# Sequence changes in a minibinder against serine acetyltransferase

Target, serine acetyltransferase from Bacillota: MYTKEEYRELLRVEVYGTKKLGLLARYDRRHRNPSTNAVYLMRKMQYYAGRGWLGRIISRRAQIKLVRRYNIFVGKNTIIGKGISFPHPTGIIIGQTVQIGERCKIFQGVTVGSRNNGDWKQGLQPHIGNDCTLFSGCAVIGAVTLGDKTIVGANAVMRCDSEPGSVWAGIPAREIKRGQV

Starting binder: SDPDFSKEEQEEAYLIVRELLLRIRNGLDEDGVKEAEEIREEAEKNPGNSPVARRILEAFRELL

Backbone model:
């Protein structure tokens, strides 16, 4: 899925940050900090999944840790742009064929996936733009496109396209503000 | 059989397999049996070309 250079850049931005860190701080971000460890495990799972049978051994272990520690389910081929953040990395489900843009934040208990069983095999899954924030417990369901900088409020159920910069809340989700973040 | 893997990556893969086999042997990972068989099959395809493949096959013999 990634080249070695792409994988290292993802880790630099998402796990270690752009500032120079000492060895203890890097170890903490890679192994101890929940938010950065969850992202580290996801990227490791995805990178090694494409590196032959030995890579699949490493990938599966990373996937198991991601599920066991955080109850996070994400596919090895799920397209997630650079700069993903899991502020509270617990109970997140992202469908195998979902596409997520850059610099998104996904809070605890969020589900992003198909409306019907098997729809993901037919390309009927969410597409999420750049700089989106998905607040705790919200759901983005079906073949919908979220414009850049969309905010989906806590526990909202999003089943329609959004304009860039819009803010959504409720069940079913309704727009409450446009352009404000 | 993957020459792009560092010594550290090869060791990591080996240790993961060893742990999996120990869990299977002790009845702690019944779901892992299929994964273990797939790993054994892959290691058997290229034992002479991969030191880590040989170590993995030795672990199967030792622990089973």
């Amino acid at each position: 899925m990634y080249t070695k250079e792409e994988y290292r850049e993802l880790l630099r931005v998402e796990v270690y940050g752009t500032k120079k860190l000492g060895l203890l701080a890097r170890y903490d971000r890679r192994h101890r900090n929940p938010s950065t460890n969850a992202v580290y495990l996801m990227r490791k799972m995805q990178y090694y999944a494409g590196r032959g049978w030995l890579g699949r051994i490493i990938s599966r272990r990373a996937q198991i840790k991601l599920v066991r520690r955080y109850n996070i389910f994400v596919g090895k081929n799920t397209i997630i742009g650079k700069g993903i953040s899991f502020p509270h990395p617990t109970g997140i489900i992202i469908g195998q064929t979902v596409q997520i843009g850059e610099r998104c934040k996904i809070f605890q208990g969020v589900t992003v996936g198909s409306r019907n069983n098997g729809d993901w095999k037919q390309g009927l899954q969410p597409h999420i733009g750049n700089d989106c924030t998905l607040f705790s417990g919200c759901a983005v369901i079906g073949a919908v496109t979220l414009g850049d900088k969309t905010i989906v409020g806590a526990n909202a159920v999003m089943r329609c396209d959004s304009e860039p910069g819009s803010v959504w809340a409720g069940i079913p989700a309704r727009e409450i503000k446009r352009g404000q973040v | 059989s993957d020459p792009d893997f560092s010594k550290e990556e090869q060791e990591e893969a080996y240790l993961i397999v060893r742990e999996l086999l120990l869990r299977i042997r002790n009845g702690l990972d019944e779901d892992g049996v299929k994964e273990a068989e797939e790993i054994r099959e892959e290691a058997e395809k290229n034992p002479g070309n991969s030191p880590v493949a040989r170590r993995i096959l030795e672990a199967f013999r030792e622990l089973l």

All structures and binding effects described here were predicted by computation, and none was tested experimentally.

## S1W/E9R

Binder Ser1, in the N-terminal loop, made no steady target contact. Glu9, in helix 1, lay against target Tyr48, hydrogen-bonded to it and formed a salt bridge with target Arg51. Introducing S1W/E9R decreased the predicted affinity, and the parent sequence was kept. Trp1 found no partner, while Arg9 touched target Tyr48 and Ile58 without either polar interaction. Binder Asp4 also lost its backbone hydrogen bond to Arg51, suggesting that the charge reversal disturbed this polar cluster.

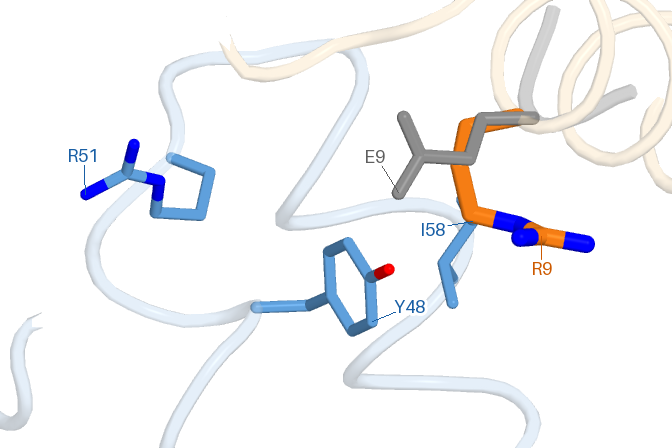
E9R, with the old side chain in gray, the new one in orange and target Tyr48, Arg51 and Ile58 in blue. The close-ups each come from a single predicted structure, whose polar contacts are dashed; the description keeps to bonds found in a majority of the models.

## L63I

Binder Leu63, in helix 3, had no stable contact with the target. The L63I mutant was predicted to match the parent sequence and was not adopted. Ile63 likewise had no partner, which probably made the exchange neutral.

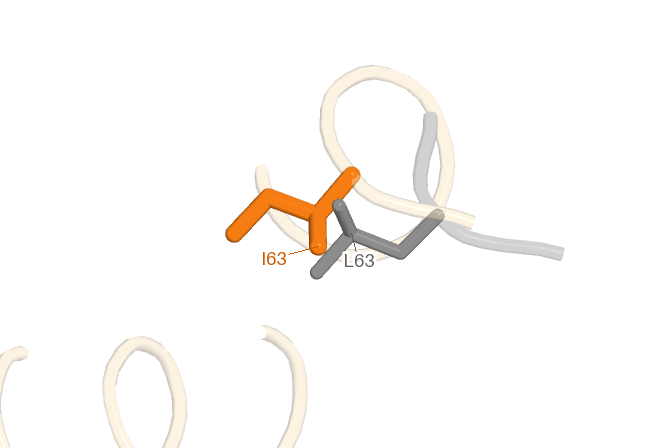
L63I, with no target residue near enough to draw.

## E12Y/A53Y

Binder Glu12 (helix 1) formed a salt bridge with target Lys44 and touched Ile58, while binder Ala53 (helix 3) lay against target Trp53. After E12Y/A53Y, the binder was expected to bind far more loosely, and both changes were dropped. The mutant could not be placed reliably on the target, so a lost charge pair and crowding at Trp53 remained conjectures.

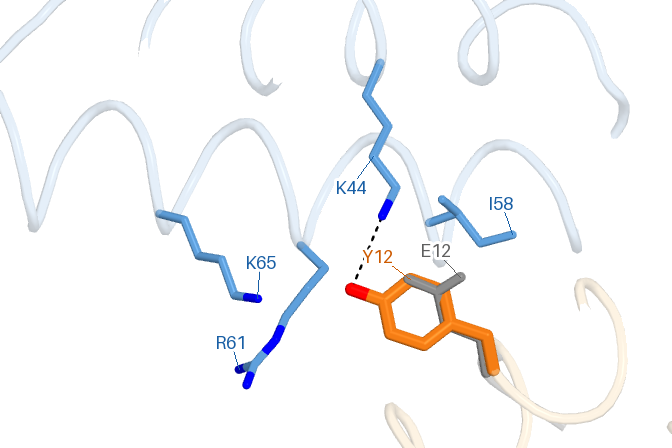
E12Y with target Lys44, Ile58, Arg61 and Lys65.

## D31E

Binder Asp31, in helix 2, did not steadily engage the target. Introducing D31E increased the computed affinity, and this mutant became the parent sequence. Glu31 formed no persistent interaction either, so the contacts did not explain the gain.

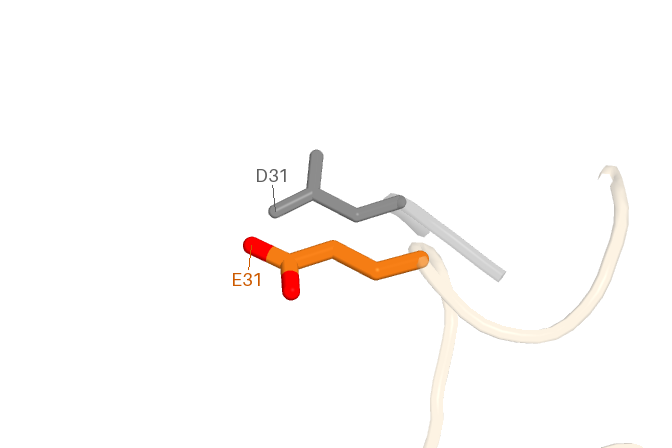
D31E, with no target residue within drawing range.

## E19D/E42V

Binder Glu19 (helix 1) paired with target Arg61, and binder Glu42 (helix 2) paired with target Arg56 while resting on Trp53. The E19D/E42V mutant was predicted to underperform the parent sequence by a wide margin and was discarded. Asp19 kept its salt bridge, Val42 retained only the Trp53 contact, and binder Ala13 lost touch with target Ile58. Removing the charge facing Arg56 plausibly contributed, although the changes were not separated.

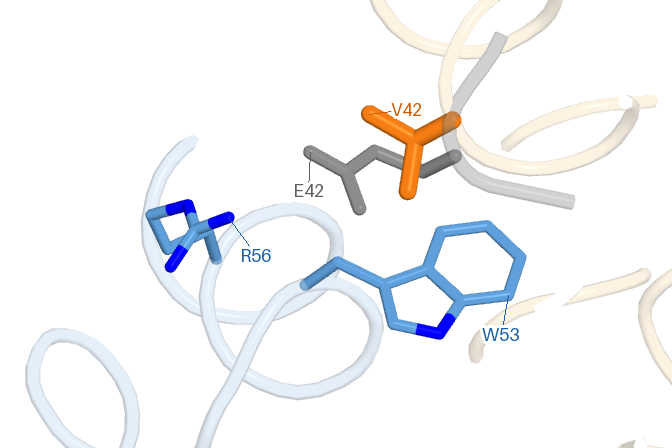
E42V with target Trp53 and Arg56.

## F5Y/A43W

Binder Phe5, in the N-terminal loop, nestled among target Tyr48, Arg51, Leu54 and Gly55. Binder Ala43 (helix 2) touched target Trp53. After F5Y/A43W, modelled binding was much looser, and the parent sequence stood. Tyr5 hydrogen-bonded to the Arg51 backbone but packed only against Leu54. Trp43 still met Trp53, whereas binder Glu42 no longer did. New contacts elsewhere with target Leu54 and Arg60 suggested that the larger side chains had shifted the fit.

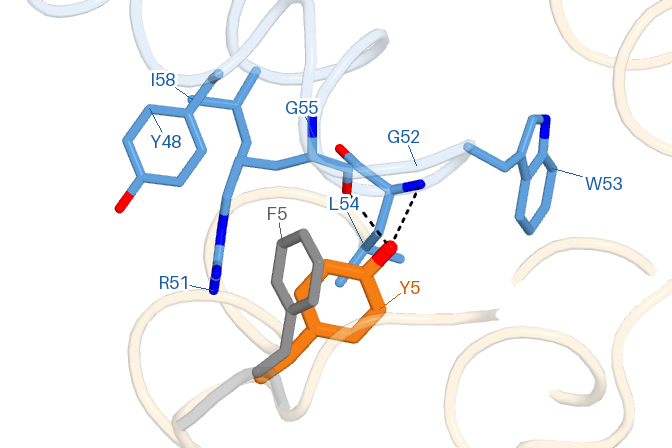
F5Y with target residues including Tyr48, Arg51, Leu54 and Gly55.

## A13H/V52F

Binder Ala13 (helix 1) and Val52 (helix 3) touched target Ile58 and Leu54, respectively. Introducing A13H/V52F sharply decreased the predicted affinity, and neither change was kept. No dependable bound arrangement emerged, perhaps because one or both rings were too large for these close hydrophobic contacts.

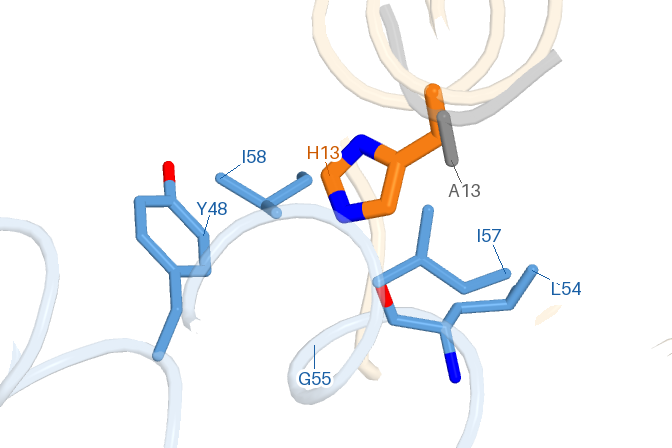
A13H, overlaid on the parent's pose, with target Tyr48, Leu54, Gly55, Ile57 and Ile58.

## L63I in the D31E background

Binder Leu63, still without a steady partner in the target, was again changed to isoleucine. The mutant matched the parent sequence in predicted binding and was set aside. As before, the new side chain made no lasting target contact.

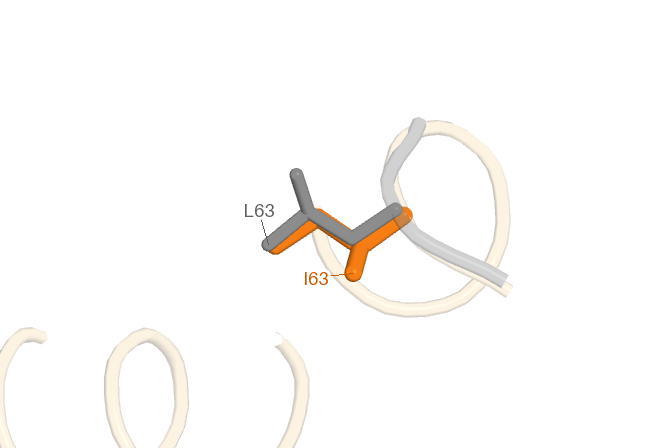
L63I, with no target residue close enough to appear.

## E42K/I56L

Binder Glu42 and Ile56 (helix 3) both touched target Trp53, and Glu42 also paired with target Arg56. After E42K/I56L, the binder was expected to bind much more weakly, so the parent sequence remained. Both new residues still reached Trp53, but Lys42 placed a positive charge near Arg56. Binder Phe5 lost target Tyr48, while binder Asp2 gained target Leu54. Repulsion was a likely cause, though a cost from Leu56 could not be excluded.

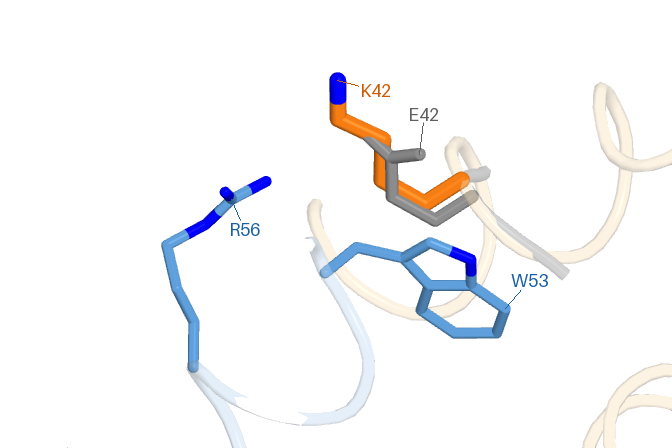
E42K with target Trp53 and Arg56.

## E19N/E35R

Binder Glu19 formed a salt bridge with target Arg61, and binder Glu35 (helix 2) lay along target Arg60 and paired with its charge. Introducing E19N/E35R decreased the computed affinity, and the mutant was dropped. Asn19 had no steady contact, and Arg35 stayed against the like-charged Arg60. Losing two salt bridges on this basic surface probably accounted for the decline.

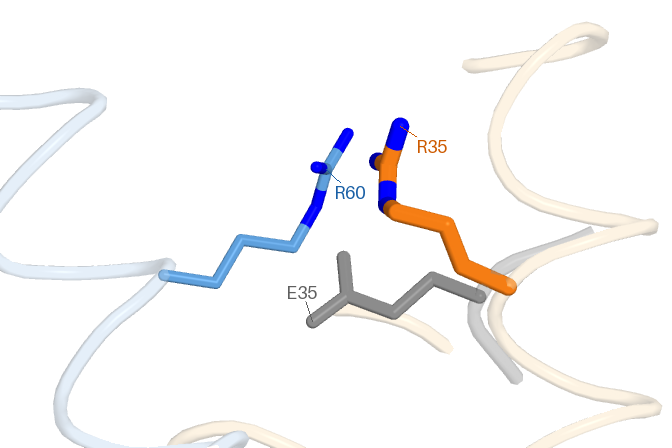
E35R with target Arg60.

## I16M/I39V

Binder Ile16 (helix 1) sat against target Ile57, Ile58 and Arg61, and binder Ile39 (helix 2) also touched Ile57. The I16M/I39V mutant fell far below the parent sequence in predicted binding and was not retained. Val39 still reached Ile57 but Met16 did not, and binder Glu12 lost its contact with Ile58. A flexible methionine and a shorter valine may have covered this hydrophobic patch less snugly.

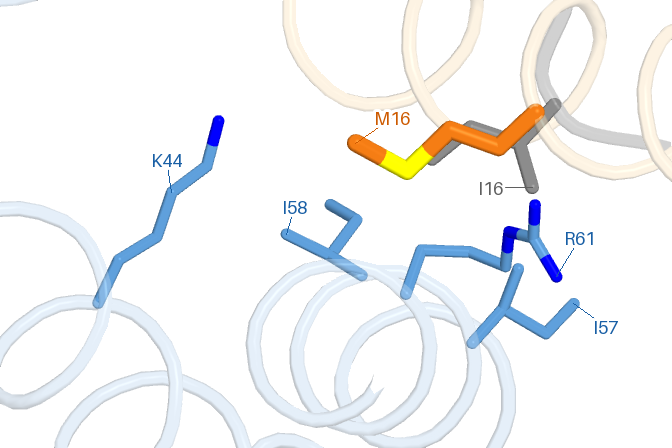
I16M with target Lys44, Ile57, Ile58 and Arg61.

## E9A/E42M

Binder Glu9 engaged target Tyr48 and Arg51, while binder Glu42 engaged target Trp53 and Arg56. After E9A/E42M, modelled binding was far looser, and both changes were discarded. The new residues still touched the aromatic rings, but both salt bridges, the Tyr48 hydrogen bond and the backbone hydrogen bond from binder Asp4 to Arg51 disappeared. Nonpolar contacts, including a new one between binder Phe5 and target Ile58, apparently could not compensate.

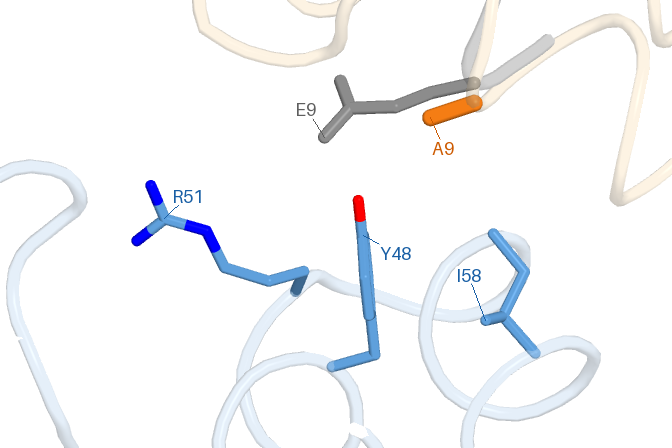
E9A with target Tyr48, Arg51 and Ile58.

## F5L/E35W

Binder Phe5 contacted target Tyr48, Arg51, Leu54 and Gly55, whereas binder Glu35 contacted only its salt-bridge partner, target Arg60. Introducing F5L/E35W increased the predicted affinity, and both changes entered the parent sequence. Trp35 spread across target Ile57, Arg60, Arg61 and Ile64, binder Glu38 took over the Arg60 salt bridge, and binder Ala13 gained target Leu54. Leu5 kept Tyr48 and Leu54, while Arg51 lost its bonds to binder Asp4 and Glu9. The broad indole contact may have outweighed these losses, but neither change was made alone.

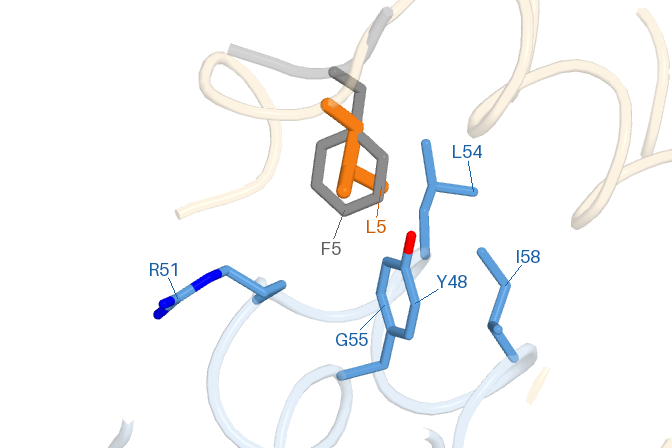
F5L with target Tyr48, Arg51, Leu54, Gly55 and Ile58.

## W35G

Binder Trp35 covered target Ile57, Arg60, Arg61 and Ile64. The W35G mutant was predicted to underperform the parent sequence greatly, so tryptophan stayed. Gly35 made no steady contact and binder Glu38 lost its bridge to Arg60, although binder Leu5 gained target Arg51. This supported an important role for the indole, though glycine may also have destabilized helix 2.

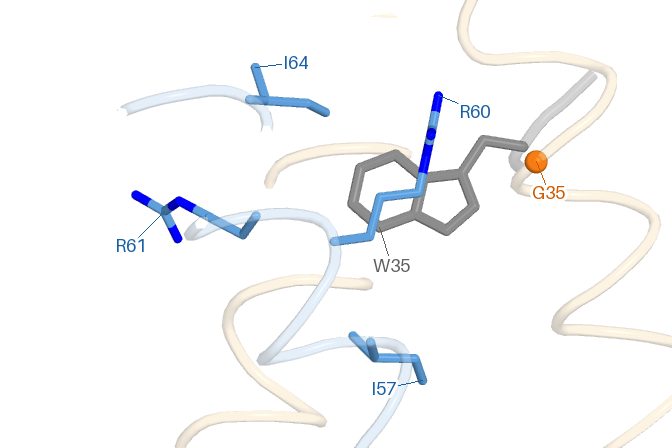
W35G with target Ile57, Arg60, Arg61 and Ile64.

## E9I

Binder Glu9, no longer paired with target Arg51, still touched and hydrogen-bonded to target Tyr48. After E9I, the binder was expected to bind far more loosely, and glutamate was retained. Ile9 touched target Tyr48 and Ile58 but could not form the hydrogen bond. That bond was also absent with Arg9 and Ala9, suggesting that it mattered more than added hydrophobic contact.

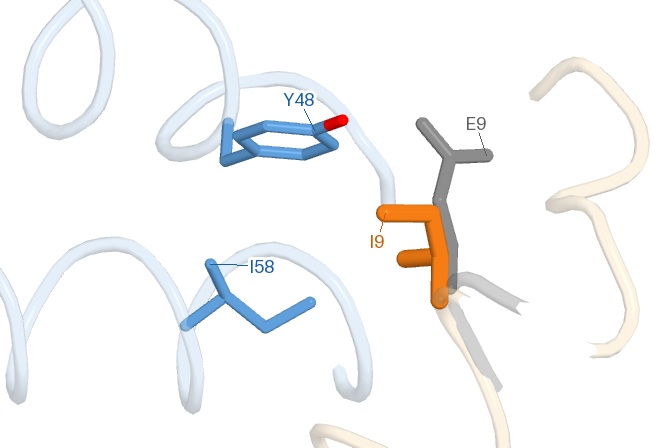
E9I with target Tyr48 and Ile58.

## E12R/E31I

Binder Glu12 paired with target Lys44 and touched Ile58, while binder Glu31 only grazed target Arg68. Introducing E12R/E31I decreased the computed affinity, and the parent sequence was kept. Arg12 still touched Ile58 but brought a like charge near Lys44, a plausible source of the loss. Ile31, whose own effect was unresolved, had no steady partner, and binder Leu5 gained target Arg51.

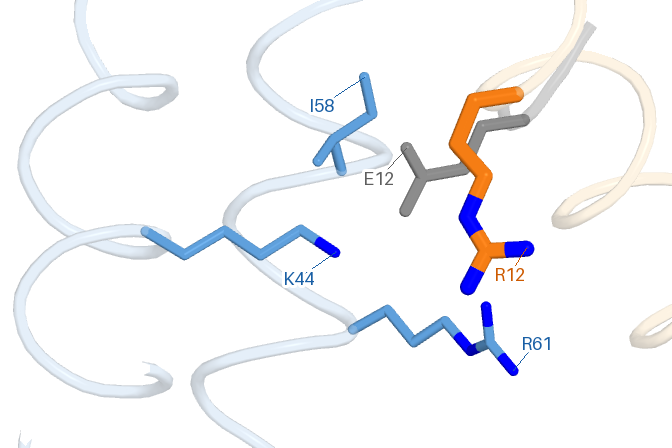
E12R with target Lys44, Ile58 and Arg61.

## L28E/P47A

Neither binder Leu28, in a loop, nor Pro47, in helix 2, made steady target contact. The L28E/P47A mutant was predicted to outbind the parent sequence and replaced it. Neither new residue steadily engaged the target, leaving the gain unexplained by direct contacts.

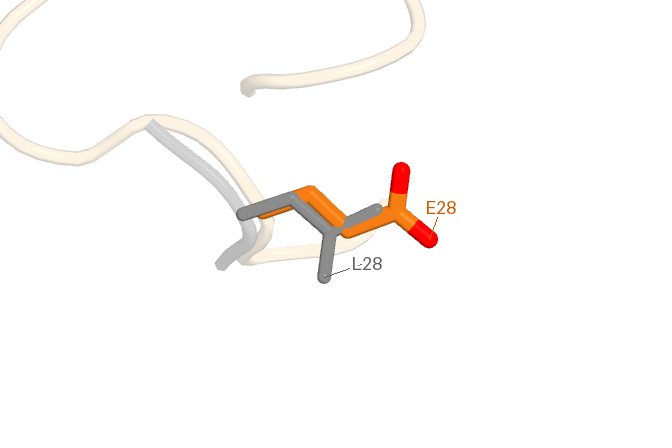
L28E, with no target residue near enough to show.

## F5L/L28E/D31E/E35W/P47A

The best design combined these five changes, had a confidently modelled interface and was predicted to bind far better than the starting binder.

Final binder: SDPDLSKEEQEEAYLIVRELLLRIRNGEDEEGVKWAEEIREEAEKNAGNSPVARRILEAFRELL

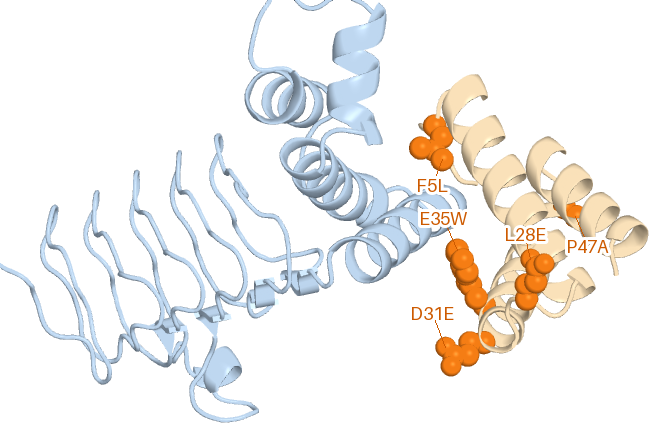
The final complex, with the target in pale blue, the binder in pale orange and side chains differing from the start as orange spheres.

The predictions favored a hydrophobic center with acidic edges. In the center, binder Leu5, Ala13, Ile16, Val17, Ile39 and Val52 covered target Leu54, Ile57 and Ile58, while binder Glu42, Ala43, Asn46, Ala53 and Ile56 surrounded target Trp53. Tryptophan suited binder position 35, where it extended this surface over target Arg60 and Arg61 to Ile64.

At the edges, the predictions favored binder Glu9 as a hydrogen-bond partner for target Tyr48, and acidic residues at binder positions 12, 19 and 38 facing target Lys44, Arg61 and Arg60, respectively. Glutamate also appeared preferable at position 42, although it was only ever changed alongside another residue and its bridge to target Arg56 was absent from the final model.

The predictions disfavored replacing Glu9 or stripping the side chain from position 35. On the less direct evidence of double mutants, they also disfavored positive charges at binder positions 12, 35 and 42, bulky rings at 13, 43, 52 and 53, and exchanging the isoleucines at 16 and 39.